A nanobody against an HTH cro/C1-type domain-containing protein

The surface that this nanobody covers on its target, an HTH cro/C1-type domain-containing protein, is mostly helical. It includes a helix near the N terminus, the loop that follows it, and the end of a later helix, with another helix near the C terminus lying alongside. Charged, polar and nonpolar side chains sit close together here.

Target sequence: MDWQKLLKEIYASGLTQKEMAKKLGVSQPWVNAVLQGRRGKKVSFDIGMAIKSLHETVKVKKIKQITYE

Starting nanobody sequence: QVQLQESGGGLVQAGGSLRLSCKASGITLSRYTTTWYRQAPGKERELVALITRDGRTFTVDSVKGRFTISRDNVQNTVYLEMNNLKPEDTAVYYCNAELIGTFEEYWGQGTQVTVSS

Predicted structure:
Amino acid sequence: MDWQKLLKEIYASGLTQKEMAKKLGVSQPWVNAVLQGRRGKKVSFDIGMAIKSLHETVKVKKIKQITYE
Amino acid sequence: QVQLQESGGGLVQAGGSLRLSCKASGITLSRYTTTWYRQAPGKERELVALITRDGRTFTVDSVKGRFTISRDNVQNTVYLEMNNLKPEDTAVYYCNAELIGTFEEYWGQGTQVTVSS
């Protein structure tokens, strides 16, 4: 699983790094470190599930926006 | 049909500057997240900088303060302005455009940047 790519897509959806950290239950420096490529080769099961869930949430919202365009 | 074309690479001495361009045809870059990646020989491709649809940017710490990403919507072009170049910046630089929330993604062929000491 490419956690950096998933976080990049969540960030690009419109969330700040602080908002991502809150929703994922991690620190904002942790979010930044993964985006930087310094961290995120491994994540805990709970954090991995939170990332996947948030990514699916933003993916559904983006699909709706494209449909109305 | 969809094409991303990078340009502006070359050979430059350490401390020098280059501006890379990624010109798109077949898509409108302002609807996409555009990302510059780079890959040095024998290394994994790494994210350098990105610009979102709404113009927010993210730049990795190793180049922050030296590299600036920007977009010109009239020219349908994304730029990477690189200042104070270092030998460790030597790589092929790739432009990537992604329609976030989909699997629609495009890559350019890359442009070589070589920084001599």

Residues are numbered sequentially along each chain, without an antibody numbering scheme. All structures and binding effects described here are computed, so experiments might show something different. Each mutant is made from the running best, initially the starting nanobody, and is compared with it.

The Phe58Ile mutation, in the binder's CDR2, is predicted to be damaging. Phe58 rests against Leu35 and Gln36 of the target, at the end of a helix. With isoleucine there, the complex cannot be modelled with confidence, so the new contacts are unknown. Isoleucine is also hydrophobic, but its shorter, branched side chain may be a poor substitute for a flat ring.

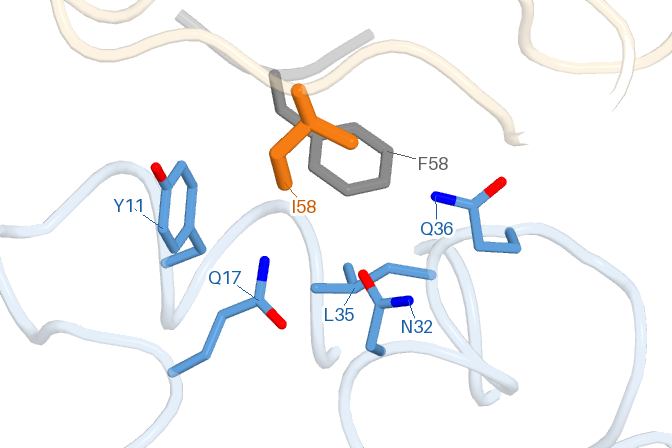
Phe58Ile near target Tyr11, Leu35 and Gln36, with the old side chain in gray, the new one in orange and target residues in blue. In every panel, a dashed line is a polar contact in that particular model; only those that persist from model to model count as bonds in the text.

With Phe58Trp, predicted binding is weaker. Tryptophan keeps an aromatic face that could in principle cover target Leu35 and Gln36, yet no reliable arrangement of the two proteins emerges. Taken with the isoleucine result, this suggests that the site selects for shape as well as hydrophobicity. Phe58 stays.

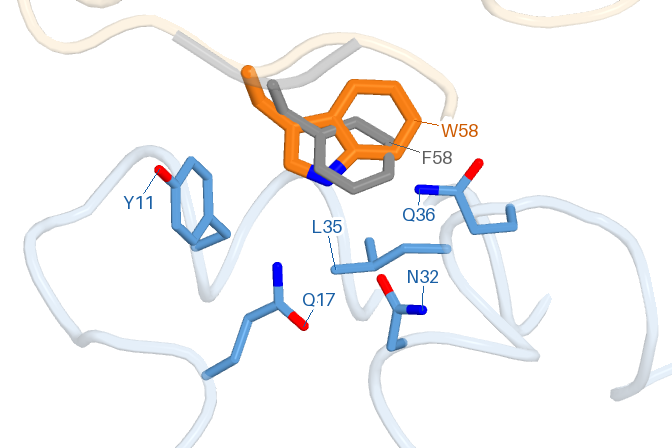
Phe58Trp near target Tyr11, Leu35 and Gln36.

Thr102Trp, in CDR3, is predicted to be tolerated, ranking about level with the running best. The threonine has no consistent contact with the target, whereas tryptophan lies against target Ile63 and Ile66, and the binder's Ile100 gains a contact with target Lys62. An indole ring suits isoleucine partners, and the contacts do not explain why the added packing brings no benefit. The mutation is not kept.

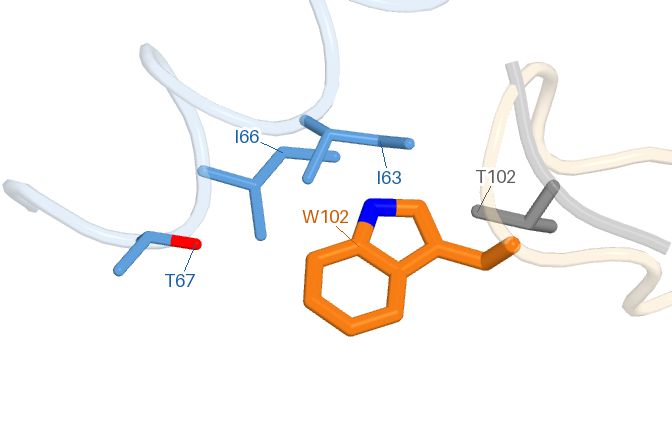
Thr102Trp near target Ile63, Ile66 and Thr67.

The modelled interface deteriorates sharply with Thr35Arg, in CDR1. The binder's Thr35 forms a hydrogen bond with Lys8, on the target's first helix, and the mutant has no dependable binding mode. Arginine replaces a small hydrogen-bond acceptor with a long cation next to a lysine, so crowding and charge repulsion are both plausible causes.

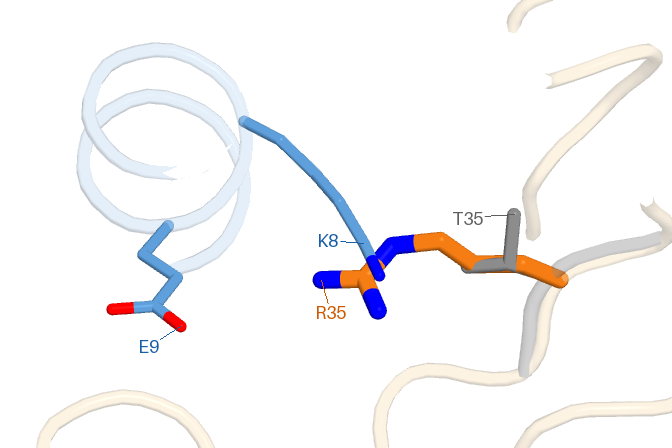
Thr35Arg laid onto the earlier design's pose, near target Lys8 and Glu9.

Arg53Ser, in CDR2, is predicted to be advantageous. Arg53 places its positive charge close to that of target Lys62, while the short, neutral serine makes no lasting contact with the target. The gain probably comes from relieving repulsion, which shows that an interface can benefit from a mutation that adds no contact. This mutant becomes the running best.

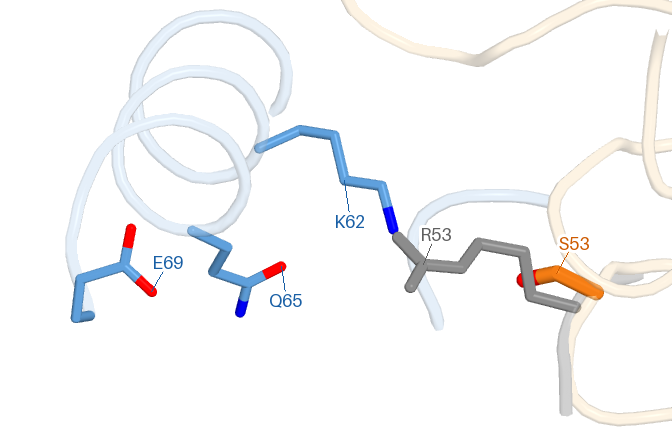
Arg53Ser near target Lys62, Gln65 and Glu69.

The Arg56Tyr mutant, also altered in CDR2, ranks far lower. Arg56 donates hydrogen bonds to the backbone of target Tyr11 and Leu15 and lies against Tyr11 and Gly14, where the first helix gives way to a loop. The mutant's placement on the target is uncertain. Backbone carbonyls at the end of a helix are good partners for a guanidinium group, and tyrosine, uncharged and with a lone hydroxyl, probably cannot bridge them in the same way.

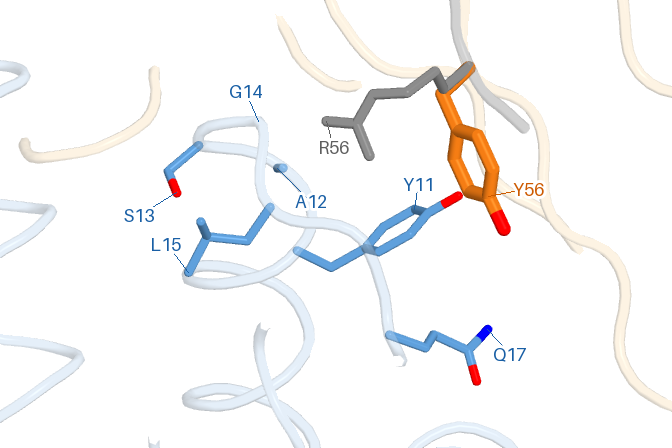
Arg56Tyr laid onto the earlier design's pose, near target Tyr11, Gly14 and Leu15.

Predicted binding is stronger with Asn96Gln, at the base of CDR3. Asparagine only grazes target Lys8, but glutamine forms a hydrogen bond with it. The amide chemistry is unchanged, so the extra methylene appears to supply the reach needed to meet the lysine's amino group. The running best now carries Ser53 and Gln96.

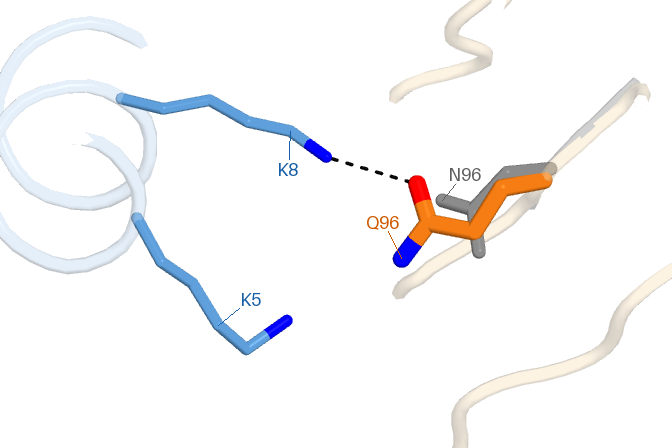
Asn96Gln near target Lys5 and Lys8.

Arg56Tyr, made this time in the presence of Gln96, is again predicted to be highly damaging. In the running best, the arginine still bonds to the backbone of target Tyr11 and Leu15 and rests on Gly14, and its replacement once more leaves the complex without a trustworthy model. The added hydrogen bond to Lys8 evidently does not compensate.

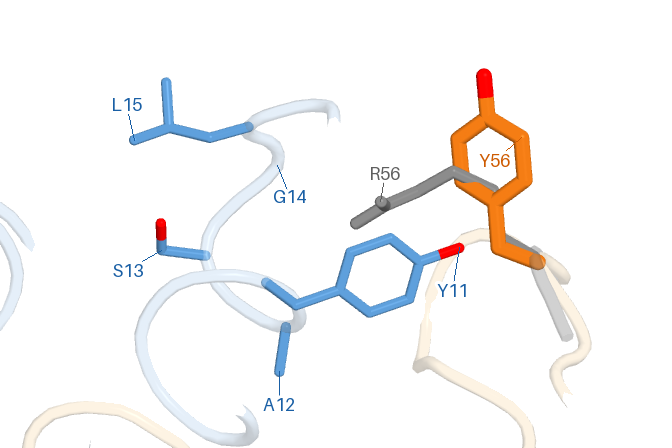
Arg56Tyr laid onto the earlier design's pose, beside the target stretch from Tyr11 to Leu15.

Leu50Gly, in CDR2, is predicted to be very harmful. Leu50 sits against Lys8 and Tyr11 of the target, about a helical turn apart, where it can meet the hydrocarbon stem of the lysine and the ring of the tyrosine. The glycine mutant finds no well-defined position on the target. Removing the side chain probably leaves a gap in this nonpolar packing and may also loosen the binder's backbone.

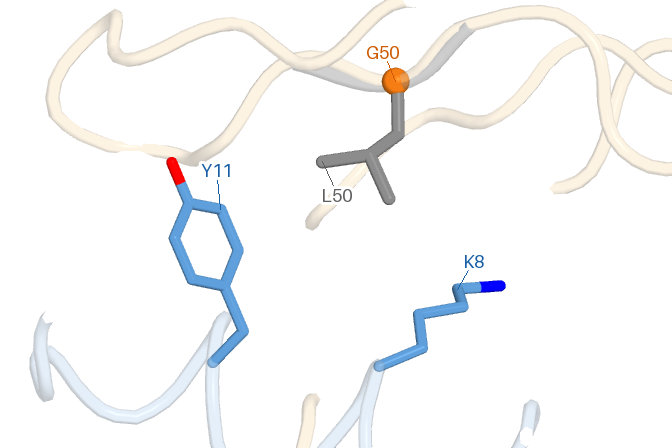
Leu50Gly laid onto the earlier design's pose, near target Lys8 and Tyr11.

The CDR3 mutation Gly101Asp is predicted to be harmless, with no clear gain. Glycine only brushes target Lys59, Lys62 and Ile63. Aspartate packs against Lys62 and Ile66, and the binder's Phe103 picks up a contact with target His55. An acid might seem well placed among these lysines, but no salt bridge appears. As at position 102, extra contact with the C-terminal helix makes little difference, and the running best keeps its glycine.

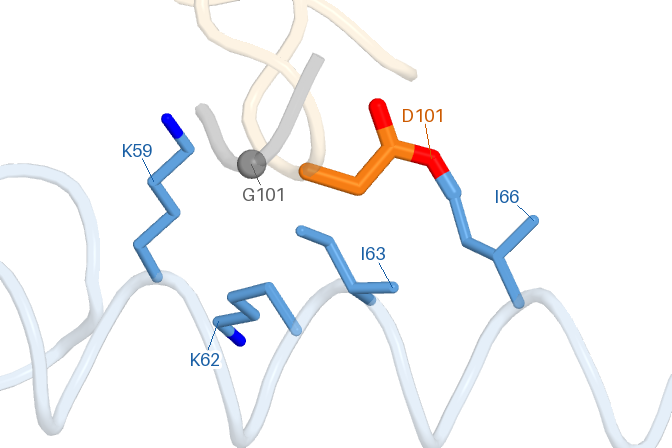
Gly101Asp near target Lys59, Lys62, Ile63 and Ile66.

With Leu50His, predicted binding is much weaker. Histidine restores the bulk that glycine lacks, yet the modelling again fails to settle on a complex. A rigid, polar ring is probably a poor match for the surface that leucine covers on target Lys8 and Tyr11. Both results at this position point to a need for a nonpolar side chain of about leucine's size.

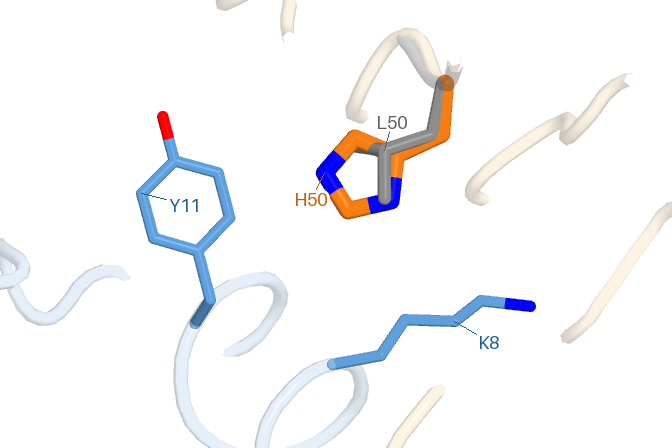
Leu50His laid onto the earlier design's pose, near target Lys8 and Tyr11.

Shortening a CDR3 side chain by Ile100Ala gives a mutant that ranks lower. In the running best, Ile100 touches target Glu9, Ser13 and Lys62, spanning the first helix and the C-terminal one. Alanine contacts only Ala12. The methyl group seems too small to cover the same surface, so Ile100 is retained.

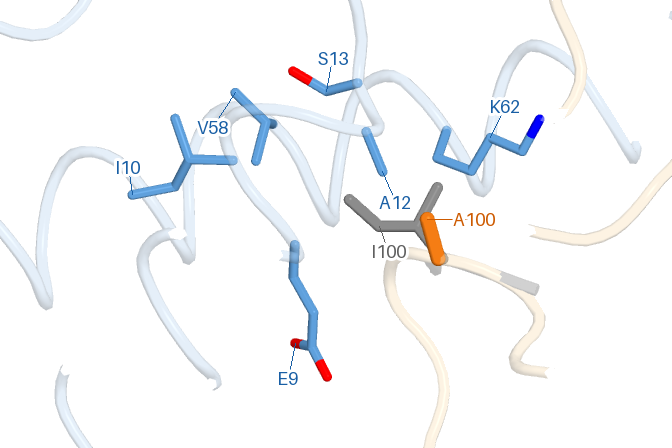
Ile100Ala near target Glu9, Ala12, Ser13 and Lys62.

Glu105Tyr, further along CDR3, is predicted to be harmful. The glutamate forms a salt bridge with target Lys5. Tyrosine packs against that lysine and makes hydrogen bonds with both Lys5 and Glu9 of the target. Although these contacts look reasonable, they apparently do not make up for the lost pairing of opposite charges.

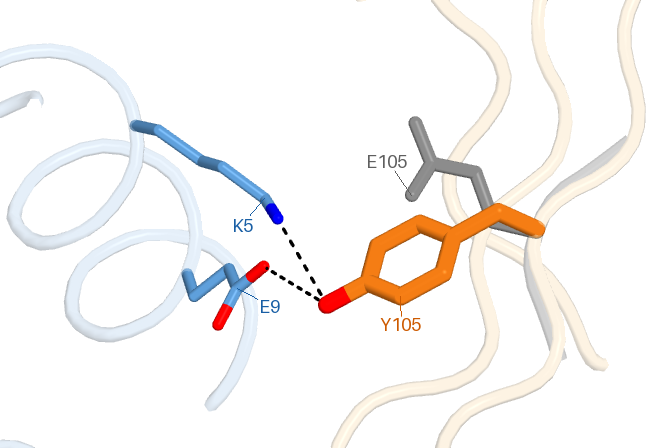
Glu105Tyr near target Lys5 and Glu9.

The Thr35Asp mutant ranks far below the running best. The threonine's hydrogen bond with target Lys8 becomes a salt bridge, which would ordinarily look favorable, so the contacts alone do not account for the result. One possibility is that a carboxylate is costly to strip of water here, especially as the binder's Glu98 already pairs with the same lysine. Since arginine also fares badly, position 35 appears to prefer a small, uncharged group.

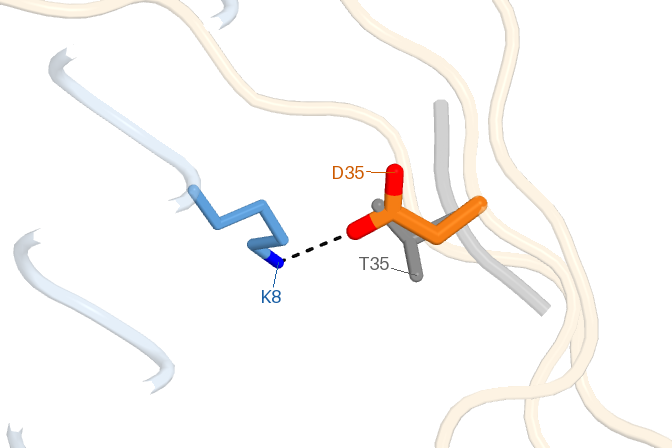
Thr35Asp beside target Lys8.

The modelled interface deteriorates with Glu98Trp, in CDR3. Glu98 forms salt bridges with target Lys5 and Lys8, although it also lies against the like-charged Glu9. Tryptophan removes that repulsion and packs on Lys8, Glu9 and Ala12, but gives up the salt bridges. Elsewhere, the binder's Ile100 gains a contact with target Lys59, while Thr35 loses its hydrogen bond to Lys8 and Glu105 its salt bridge to Lys5. The large ring seems to disturb a polar network worth more than the packing it adds.

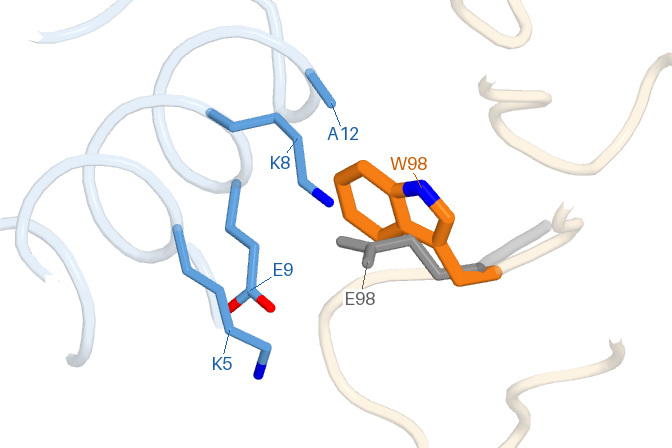
Glu98Trp near target Lys5, Lys8, Glu9 and Ala12.

Phe58Tyr is predicted to be severely damaging. It adds only a hydroxyl to the ring that rests on target Leu35 and Gln36, yet the complex can no longer be placed with any certainty. The hydroxyl may lack room or a hydrogen-bond partner. With isoleucine and tryptophan also ranking lower, the fit of phenylalanine appears to be quite specific.

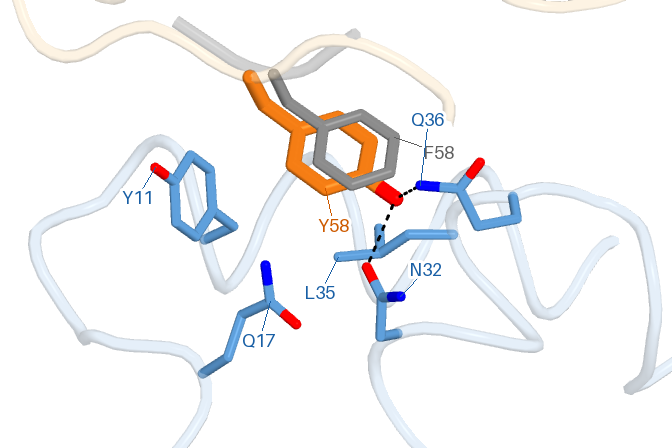
Phe58Tyr near target Tyr11, Asn32, Leu35 and Gln36.

When Thr35Arg is made in the binder carrying Ser53 and Gln96, predicted binding is much weaker. As in the starting background, the threonine that bonds to target Lys8 is replaced and no convincing complex results. The repeat supports the inference that a bulky cation does not fit beside this lysine.

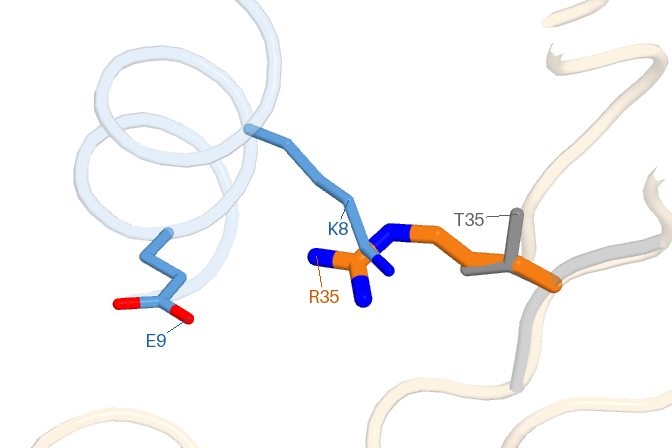
Thr35Arg laid onto the earlier design's pose, beside target Lys8 and Glu9.

Thr33Leu, in CDR1, is predicted to be helpful. Threonine touches target Ala12, and leucine keeps that contact while extending to Lys8. The longer nonpolar side chain probably covers the alanine methyl and the lysine's stem together, without competing for the charged tip. This mutant becomes the running best.

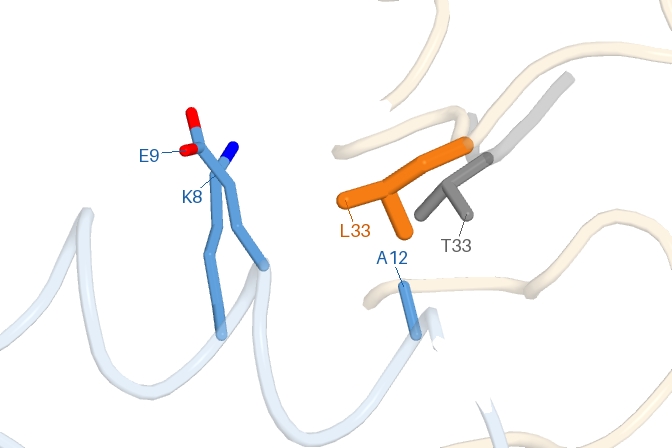
Thr33Leu near target Lys8, Glu9 and Ala12.

The best design overall combines Thr33Leu, Arg53Ser and Asn96Gln. It ranks far higher than the starting nanobody, and its interface is modelled with confidence.

Final nanobody sequence: QVQLQESGGGLVQAGGSLRLSCKASGITLSRYLTTWYRQAPGKERELVALITSDGRTFTVDSVKGRFTISRDNVQNTVYLEMNNLKPEDTAVYYCQAELIGTFEEYWGQGTQVTVSS

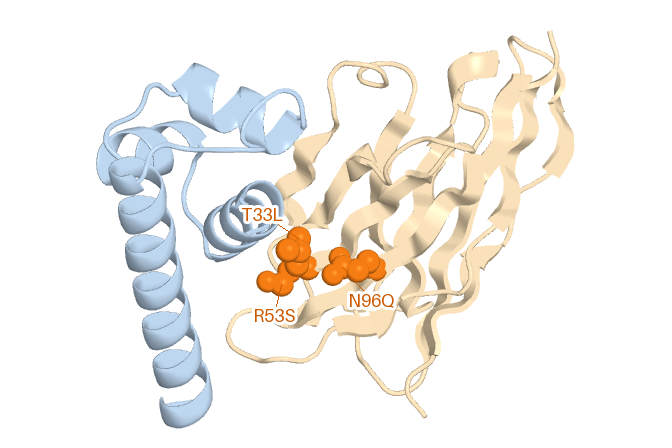
The whole final complex, with the target in pale blue, the binder in pale orange and the side chains that differ from the start as orange spheres.

The predictions favor a binder organized around the target's first helix, and Lys8 in particular. Neutral hydrogen-bond partners for this lysine come from Thr35, Tyr37 and Gln96, while Leu33 and Leu50 provide nonpolar packing that extends to target Ala12 and Tyr11. Acidic side chains are favored at binder positions 98 and 105, where Glu98 pairs with target Lys5 and Lys8 and Glu105 with Lys5. Position 100 does better with the bulk of isoleucine than with alanine.

Beyond that helix face, the models favor arginine at binder position 56 for the backbone of target Tyr11 and Leu15, and phenylalanine at 58 for Leu35 and Gln36. Framework residues also take part, with Asp61 engaging target Gln36 and Arg38, and Glu44 pairing with Lys41, though no mutation tests their importance.

The predictions argue against a charged residue at binder position 35, arginine at 53 near target Lys62, glycine or histidine at 50, and aromatic replacements for Arg56, Glu98 or Glu105. Added contact with the C-terminal helix from positions 101 and 102 brings no clear return. The computed gains come from modest changes that remove a like charge or extend a side chain far enough to reach Lys8.